Tuning a nanobody against a bacterial biotin carrier protein

The target is the biotin carboxyl carrier protein of acetyl-CoA carboxylase from Klebsiella pneumoniae, possibly just one domain of it.

Target sequence: VLIRNMTYAAPEATDVAGDGKIRAPMDGAVVNILVNEGDQVVKGQTLLILEAMKIQQQIKSELDGVVAEILGQQGQQVKKRQMLFSIQI

Starting nanobody (VHH): QVQLQESGGGLVQAGGSLRLSCAASGSTLSDYNVTWYRQAPGKQREWVATMDIFGNIYYASSVEGRFTLSRDNAKNTVYLQMNSLKPEDTAVYYCNLRLNNRNYWGQGTQVTVSS

The site is a patch of strands and loops that includes the target's Val31 to Asn36, Asp39, Gln40, Val42, Gly44 to Thr46, Ile49, Gln58 and Gln74. Numbering runs sequentially along each chain, not by an antibody scheme. All structures here are computed, and the effect of each change is inferred from the modelled interface, not measured. Every change is to the nanobody, and each step is compared with the current lead, initially the starting design.

1. N56D changes a CDR2 asparagine that only grazes the target's Thr46, Gln58 and Lys60. It is predicted to strengthen binding and is kept. Asp56 has no lasting contact, while the nanobody's Arg98 gains one with target Val35. Longer-range attraction to Lys60 might contribute, but the contacts don't explain the gain.

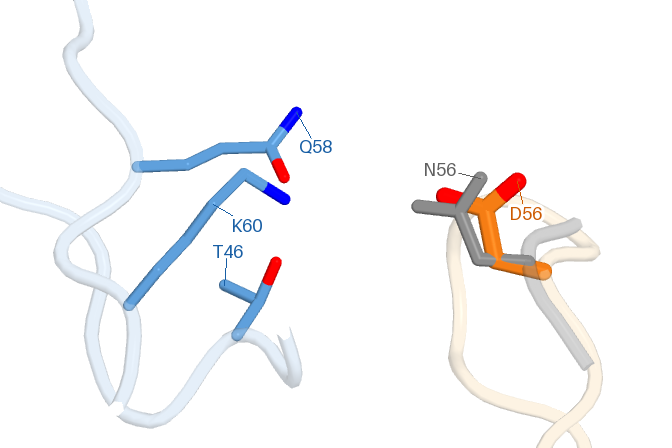
N56D near Thr46, Gln58 and Lys60, with the old side chain in gray, the new one in orange and target residues in blue. Here and below, any dashes link polar atoms that lie close in one sampled model; the text follows the consensus of the predictions, so the two can differ.

2. N33V, in CDR1, replaces an asparagine that hydrogen-bonds to the backbone of target Leu34. Predicted affinity rises, so this is carried forward. Val33 rests against Leu34, and the Arg98 contact with target Val35 goes. A small nonpolar group probably suits the leucine better than an amide, which must shed water to make its bond.

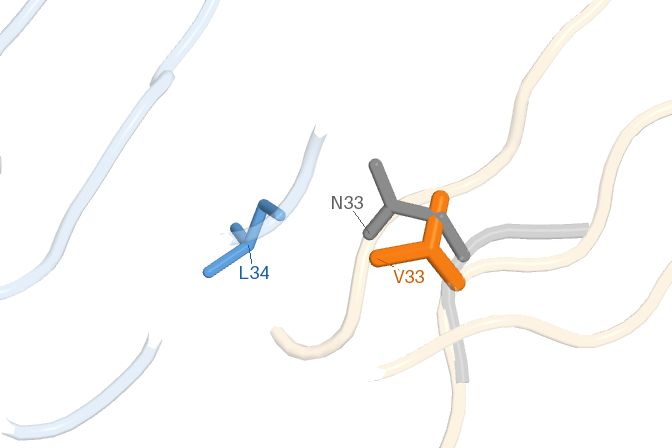
N33V beside target Leu34.

3. V33I adds one carbon to the valine lying against target Leu34. It is computed to be strongly unfavorable, and valine stays. The model cannot place this variant reliably. Since the chemistry is so similar, lack of room is the likeliest cause.

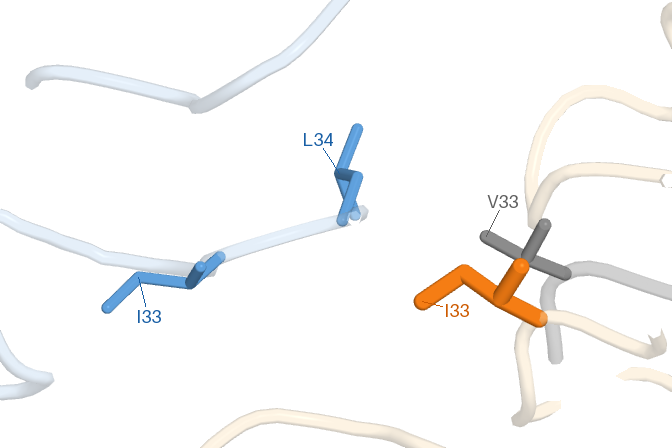
V33I with the target's Ile33 and Leu34.

4. I53T/F54V shrinks two CDR2 residues: Ile53 touches target Leu34, and Phe54 covers target Ile49 and Gln58. The pair is predicted to weaken binding greatly and is dropped. The nanobody docks differently, with Thr53 hydrogen-bonding to target Asn32 and Val54 just brushing Asn32 and Gln56. Lost hydrophobic surface may be responsible, though the two changes can't be separated.

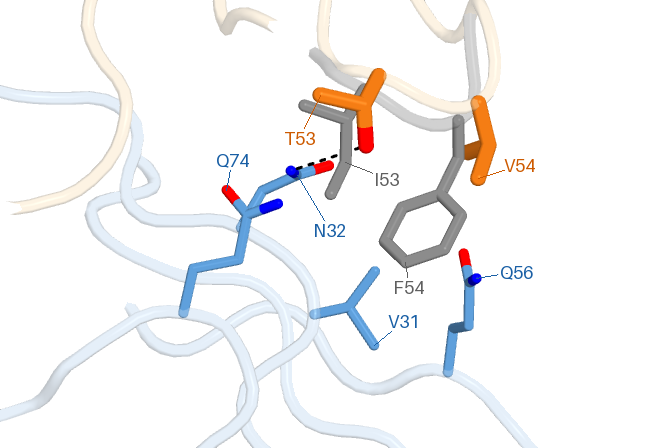
I53T/F54V near target Val31, Asn32, Gln56 and Gln74, with the old binder laid onto the new pose.

5. L99G removes a CDR3 side chain that lies across the target's Asn32 and Leu34. By the model, this variant is far less likely to bind, and it is discarded. No dependable pose emerges. Glycine presumably leaves Leu34 partly uncovered and also loosens the loop.

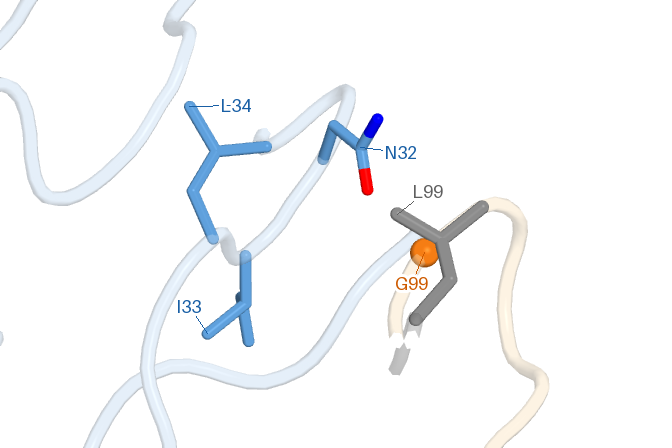
L99G beside the target's Asn32, Ile33 and Leu34.

6. F54Y adds a hydroxyl to the ring that sits on target Ile49 and Gln58. Predicted affinity falls sharply, so the current lead stands. The binding mode changes, putting Tyr54 against target Val31 and Gln56. The original spot probably has no room or polar partner for the hydroxyl.

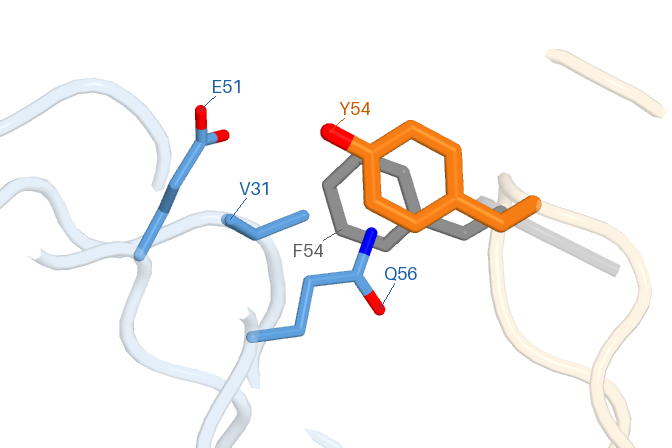
F54Y near target Val31, Glu51 and Gln56, with the old binder laid onto the new pose.

7. R98N/N100D alters two CDR3 residues. Arg98 touches target Asn36 and forms a salt bridge with Asp39. Asn100 hydrogen-bonds to target Asn32 and Gln74 and to the backbone of target Ile33, including a backbone-to-backbone bond. The pair is predicted to be very harmful and is not kept. The model finds no convincing placement. Asparagine cannot make the salt bridge and aspartate lacks the amide's hydrogen-bond donor, so either could be responsible.

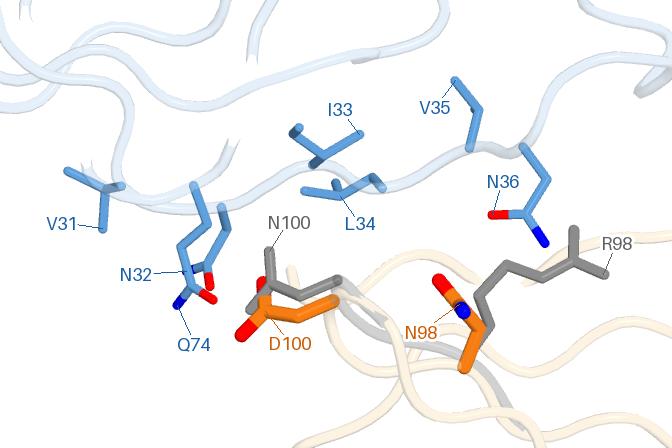
R98N/N100D laid onto the earlier design's pose, near target Val31 to Asn36 and Gln74.

8. N100Y changes only the asparagine bonded to target Asn32, Ile33 and Gln74. It is computed to be highly unfavorable, and Asn100 stays. The pose becomes uncertain. A large ring is unlikely to fit where a compact amide meets several partners at once.

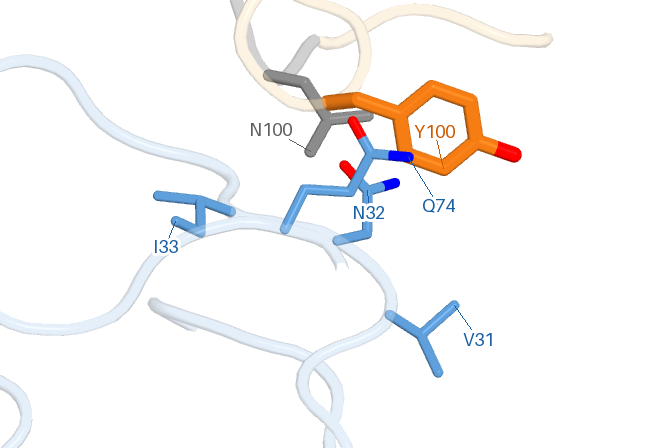
N100Y with the target's Val31, Asn32, Ile33 and Gln74.

9. D52S/R98E replaces a CDR2 aspartate in marginal contact with target Leu34 and Thr46, and reverses the charge of the arginine paired with target Asp39. Predicted affinity drops steeply and both are discarded. There is no trustworthy pose to inspect. Repulsion between Glu98 and Asp39 is plausible, but Ser52 may share the blame.

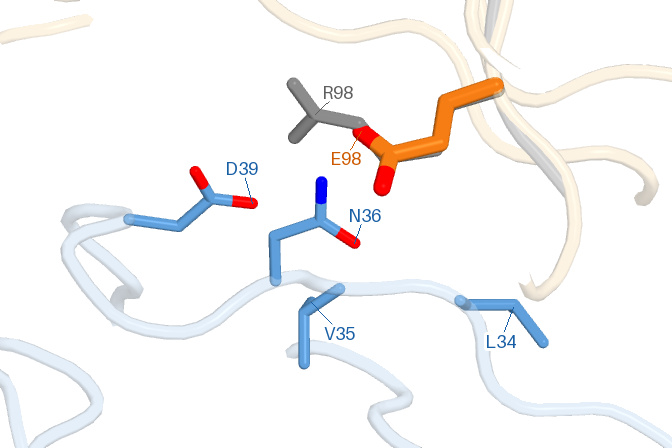
R98E laid onto the earlier design's pose, near target Leu34, Val35, Asn36 and Asp39.

10. D52N/N100A neutralizes the aspartate skimming target Leu34 and Thr46, and trims the asparagine bonded to target Asn32, Ile33 and Gln74. This is predicted to weaken binding severely, so neither is kept. Asn52 remains marginal, and Ala100 merely touches Gln74. Arg98 trades its salt bridge for a bond to the target's Ile33 backbone, Leu99 leaves target Asn32, and framework Tyr37 reaches target Asn36 and Asp39. The missing hydrogen bonds at position 100 look like the main cost, though this pairing can't prove it.

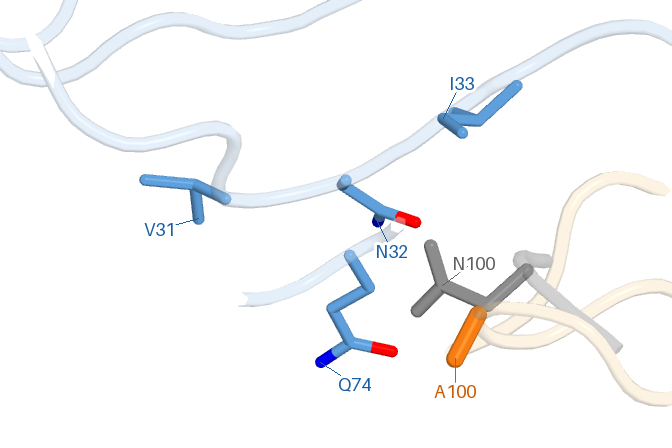
N100A with the target's Val31, Asn32, Ile33 and Gln74.

11. F54L/R98H replaces the ring on target Ile49 and Gln58, and the arginine contacting target Asn36 and Asp39. The combination is computed to be favorable and becomes the current lead. Leu54 touches target Thr46, Ile49 and Gln58. His98 gives up the salt bridge, but hydrogen-bonds to the target's Leu34 backbone and lies against Val35 and Asn36. The nanobody's Asp52, Ile53 and Asn103 also gain contacts with target Leu34, Asn32 and Asn36, respectively. The smaller side chains may allow a closer fit, though neither can be credited alone.

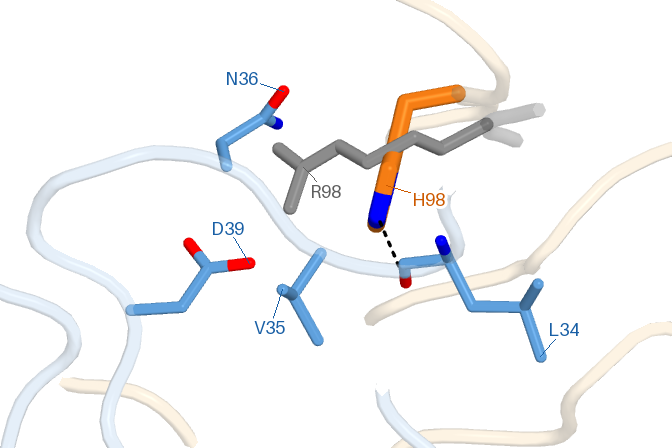
R98H beside the target's Leu34, Val35, Asn36 and Asp39.

12. Y59R/R102D changes a CDR2 tyrosine that scarcely reaches target Val42 and a CDR3 arginine with no consistent target contact. The pair is predicted to be helpful and is carried forward. Neither new residue holds a contact, and Asn103 loses its bond to target Asn36. The contacts offer no explanation for this result.

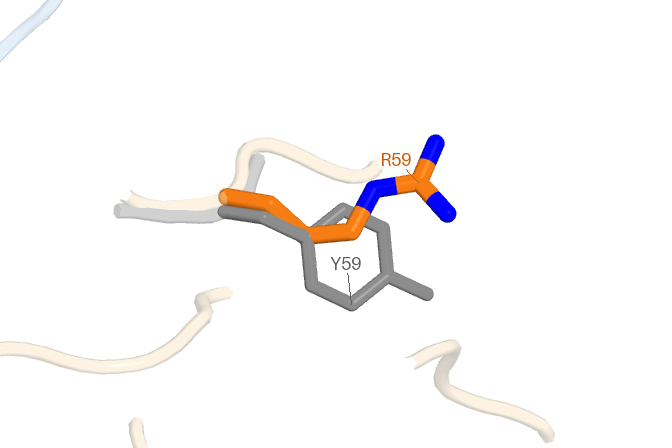
Y59R, with no target residue close enough to be drawn.

13. V33I/N100G enlarges the valine against target Leu34 and removes the side chain bonded to target Asn32, Ile33 and Gln74. The model makes this variant much less likely to bind, and it is dropped. The nanobody shifts, so that its Ile33 meets target Val35 and the Gly100 backbone bonds to target Asn36. Its residues 52 to 54 lose their contacts with target Leu34, Asn32 and Gln58. V33I was already unfavorable alone, so glycine's share is unclear.

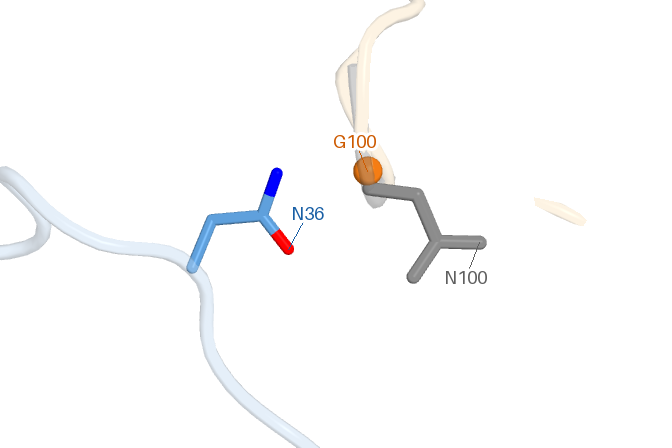
N100G near target Asn36, with the old binder laid onto the new pose.

14. Y58T replaces a CDR2 tyrosine that lies on target Val42 and Gln45 and hydrogen-bonds to the backbone of Thr46. Predicted affinity falls, and tyrosine stays. Thr58 still touches Val42 and Gln45, but the hydrogen bond is gone, probably because threonine is too short to reach.

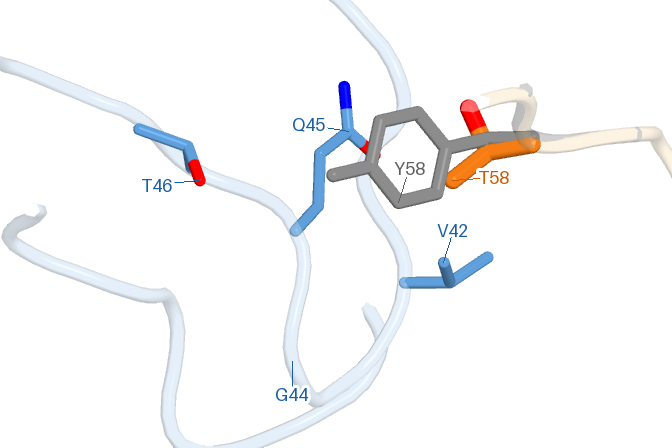
Y58T with the target's Val42, Gly44, Gln45 and Thr46.

15. L54I moves the branch point of the leucine, which in the current lead rests on target Gln58. It is predicted to be harmless but no real improvement, so leucine is retained. Ile54 contacts target Thr46 and Gln58. This spot seems to accept either shape of a medium-sized nonpolar side chain.

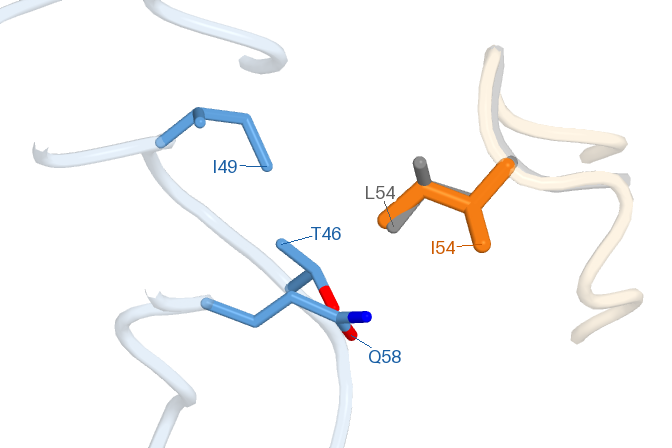
L54I with the target's Thr46, Ile49 and Gln58.

16. D52I/Y58N changes the aspartate now touching target Leu34 and the tyrosine spanning target Val42, Gln45 and Thr46. The pair is computed to be very unfavorable and is discarded. The model settles on no clear pose. Losing the tyrosine probably contributes, and a branched isoleucine may crowd Leu34, but neither is tested alone here.

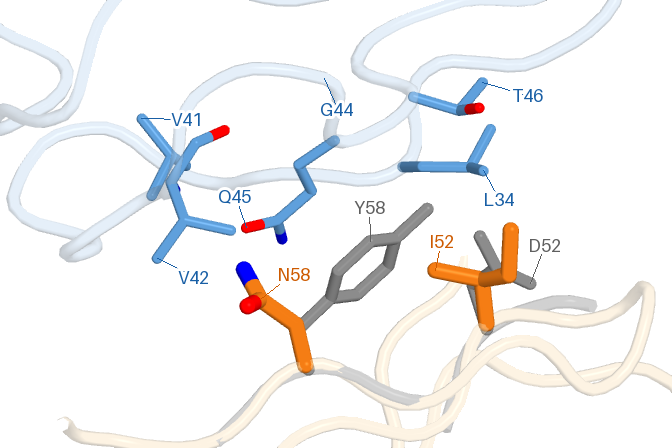
D52I/Y58N laid onto the earlier design's pose, near target Leu34, Val41, Val42 and Gly44 to Thr46.

17. H98Y/L99T replaces the histidine lying along target Leu34 to Asn36 and the leucine covering target Asn32 and Leu34. It is predicted to weaken binding greatly, leaving the current lead in place. Tyr98 touches the same stretch but bonds to the backbone of Val35 instead, while Thr99 loses steady contact. Asn100 also loses its bond to target Asn32 and its backbone pairing with target Ile33. Together the changes appear to unseat CDR3.

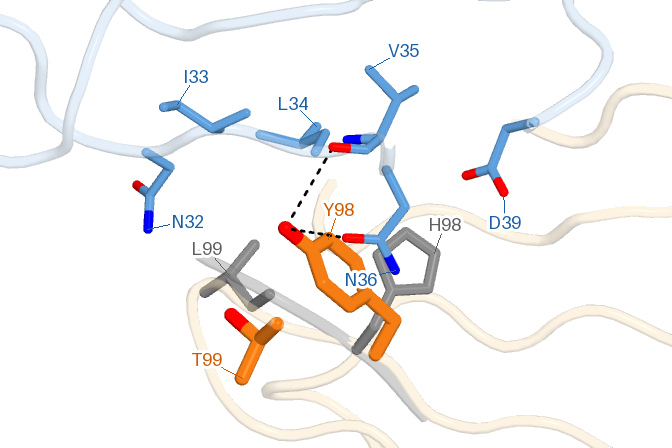
H98Y/L99T with the target's Asn32 to Asn36 and Asp39.

18. H98W enlarges the ring that bonds to the target's Leu34 backbone and touches Val35 and Asn36. Predicted affinity falls a long way, so histidine stays. The nanobody takes a different pose, with Trp98 against target Ala29, Val30, Val31 and Gly75 and hydrogen-bonded to Glu51. The rigid double ring is probably too wide for the original spot, which accepts a long but flexible arginine.

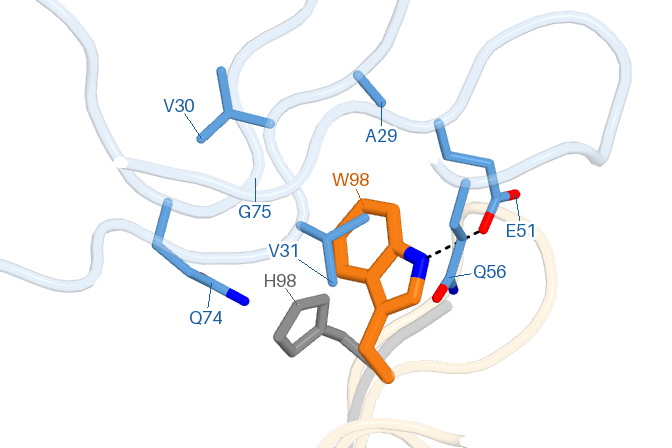
H98W near target Ala29 to Val31, Glu51, Gln56, Gln74 and Gly75, with the old binder laid onto the new pose.

19. Y58Q puts a flexible amide in place of the tyrosine that touches target Val42 and Gln45 and bonds to the Thr46 backbone. It is predicted to be harmful and is not kept. Gln58 of the nanobody retains both contacts, and Leu54 picks up target Thr46, but the hydrogen bond is lost, as with threonine. The ring likely supplies both the reach and the rigidity for that bond.

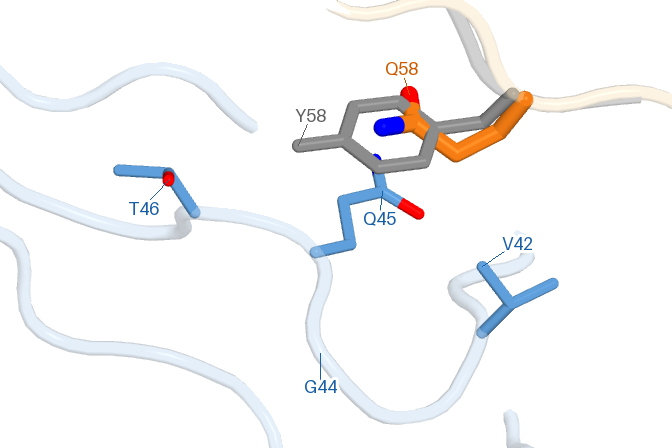
Y58Q with the target's Val42, Gly44, Gln45 and Thr46.

The best design overall comes from step 12 and carries N33V/F54L/N56D/Y59R/R98H/R102D. Its predicted binding is far stronger than that of the start, and the model is confident in its interface.

Final sequence: QVQLQESGGGLVQAGGSLRLSCAASGSTLSDYVVTWYRQAPGKQREWVATMDILGDIYRASSVEGRFTLSRDNAKNTVYLQMNSLKPEDTAVYYCNLHLNNDNYWGQGTQVTVSS

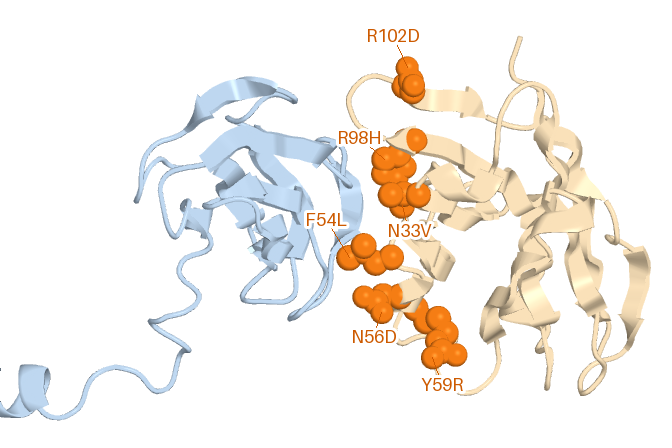
The whole final complex, with the target in pale blue, the nanobody in pale orange and the side chains that differ from the start as orange spheres.

So what does this target want? The predictions favor a close-fitting cover over its Leu34, made by the nanobody's Val33, Asp52, Ile53 and Leu99. Position 33 does best small and nonpolar, and 99 with its leucine. In CDR3 they favor Asn100, whose compact amide and backbone bond to target Asn32, Ile33 and Gln74, and a modest hydrogen-bonding residue at 98, histidine in the best design, along target Leu34 to Asn36.

In CDR2, the model prefers a nonpolar residue such as leucine or isoleucine at 54, facing target Gln58, and tyrosine at 58 to reach the target's Thr46 backbone. Framework Trp47 touches target Gln40 and Val42, and Tyr37 bonds to target Asp39, though neither was varied. Asp56 and the Arg59/Asp102 pair are favored without direct contacts.

The predictions argue against isoleucine at 33, tyrosine at 54, tryptophan at 98, glycine at 99 and shorter polar residues at 58. Every variant that replaces Asn100 is also predicted to bind far more weakly, although only tyrosine was tested alone.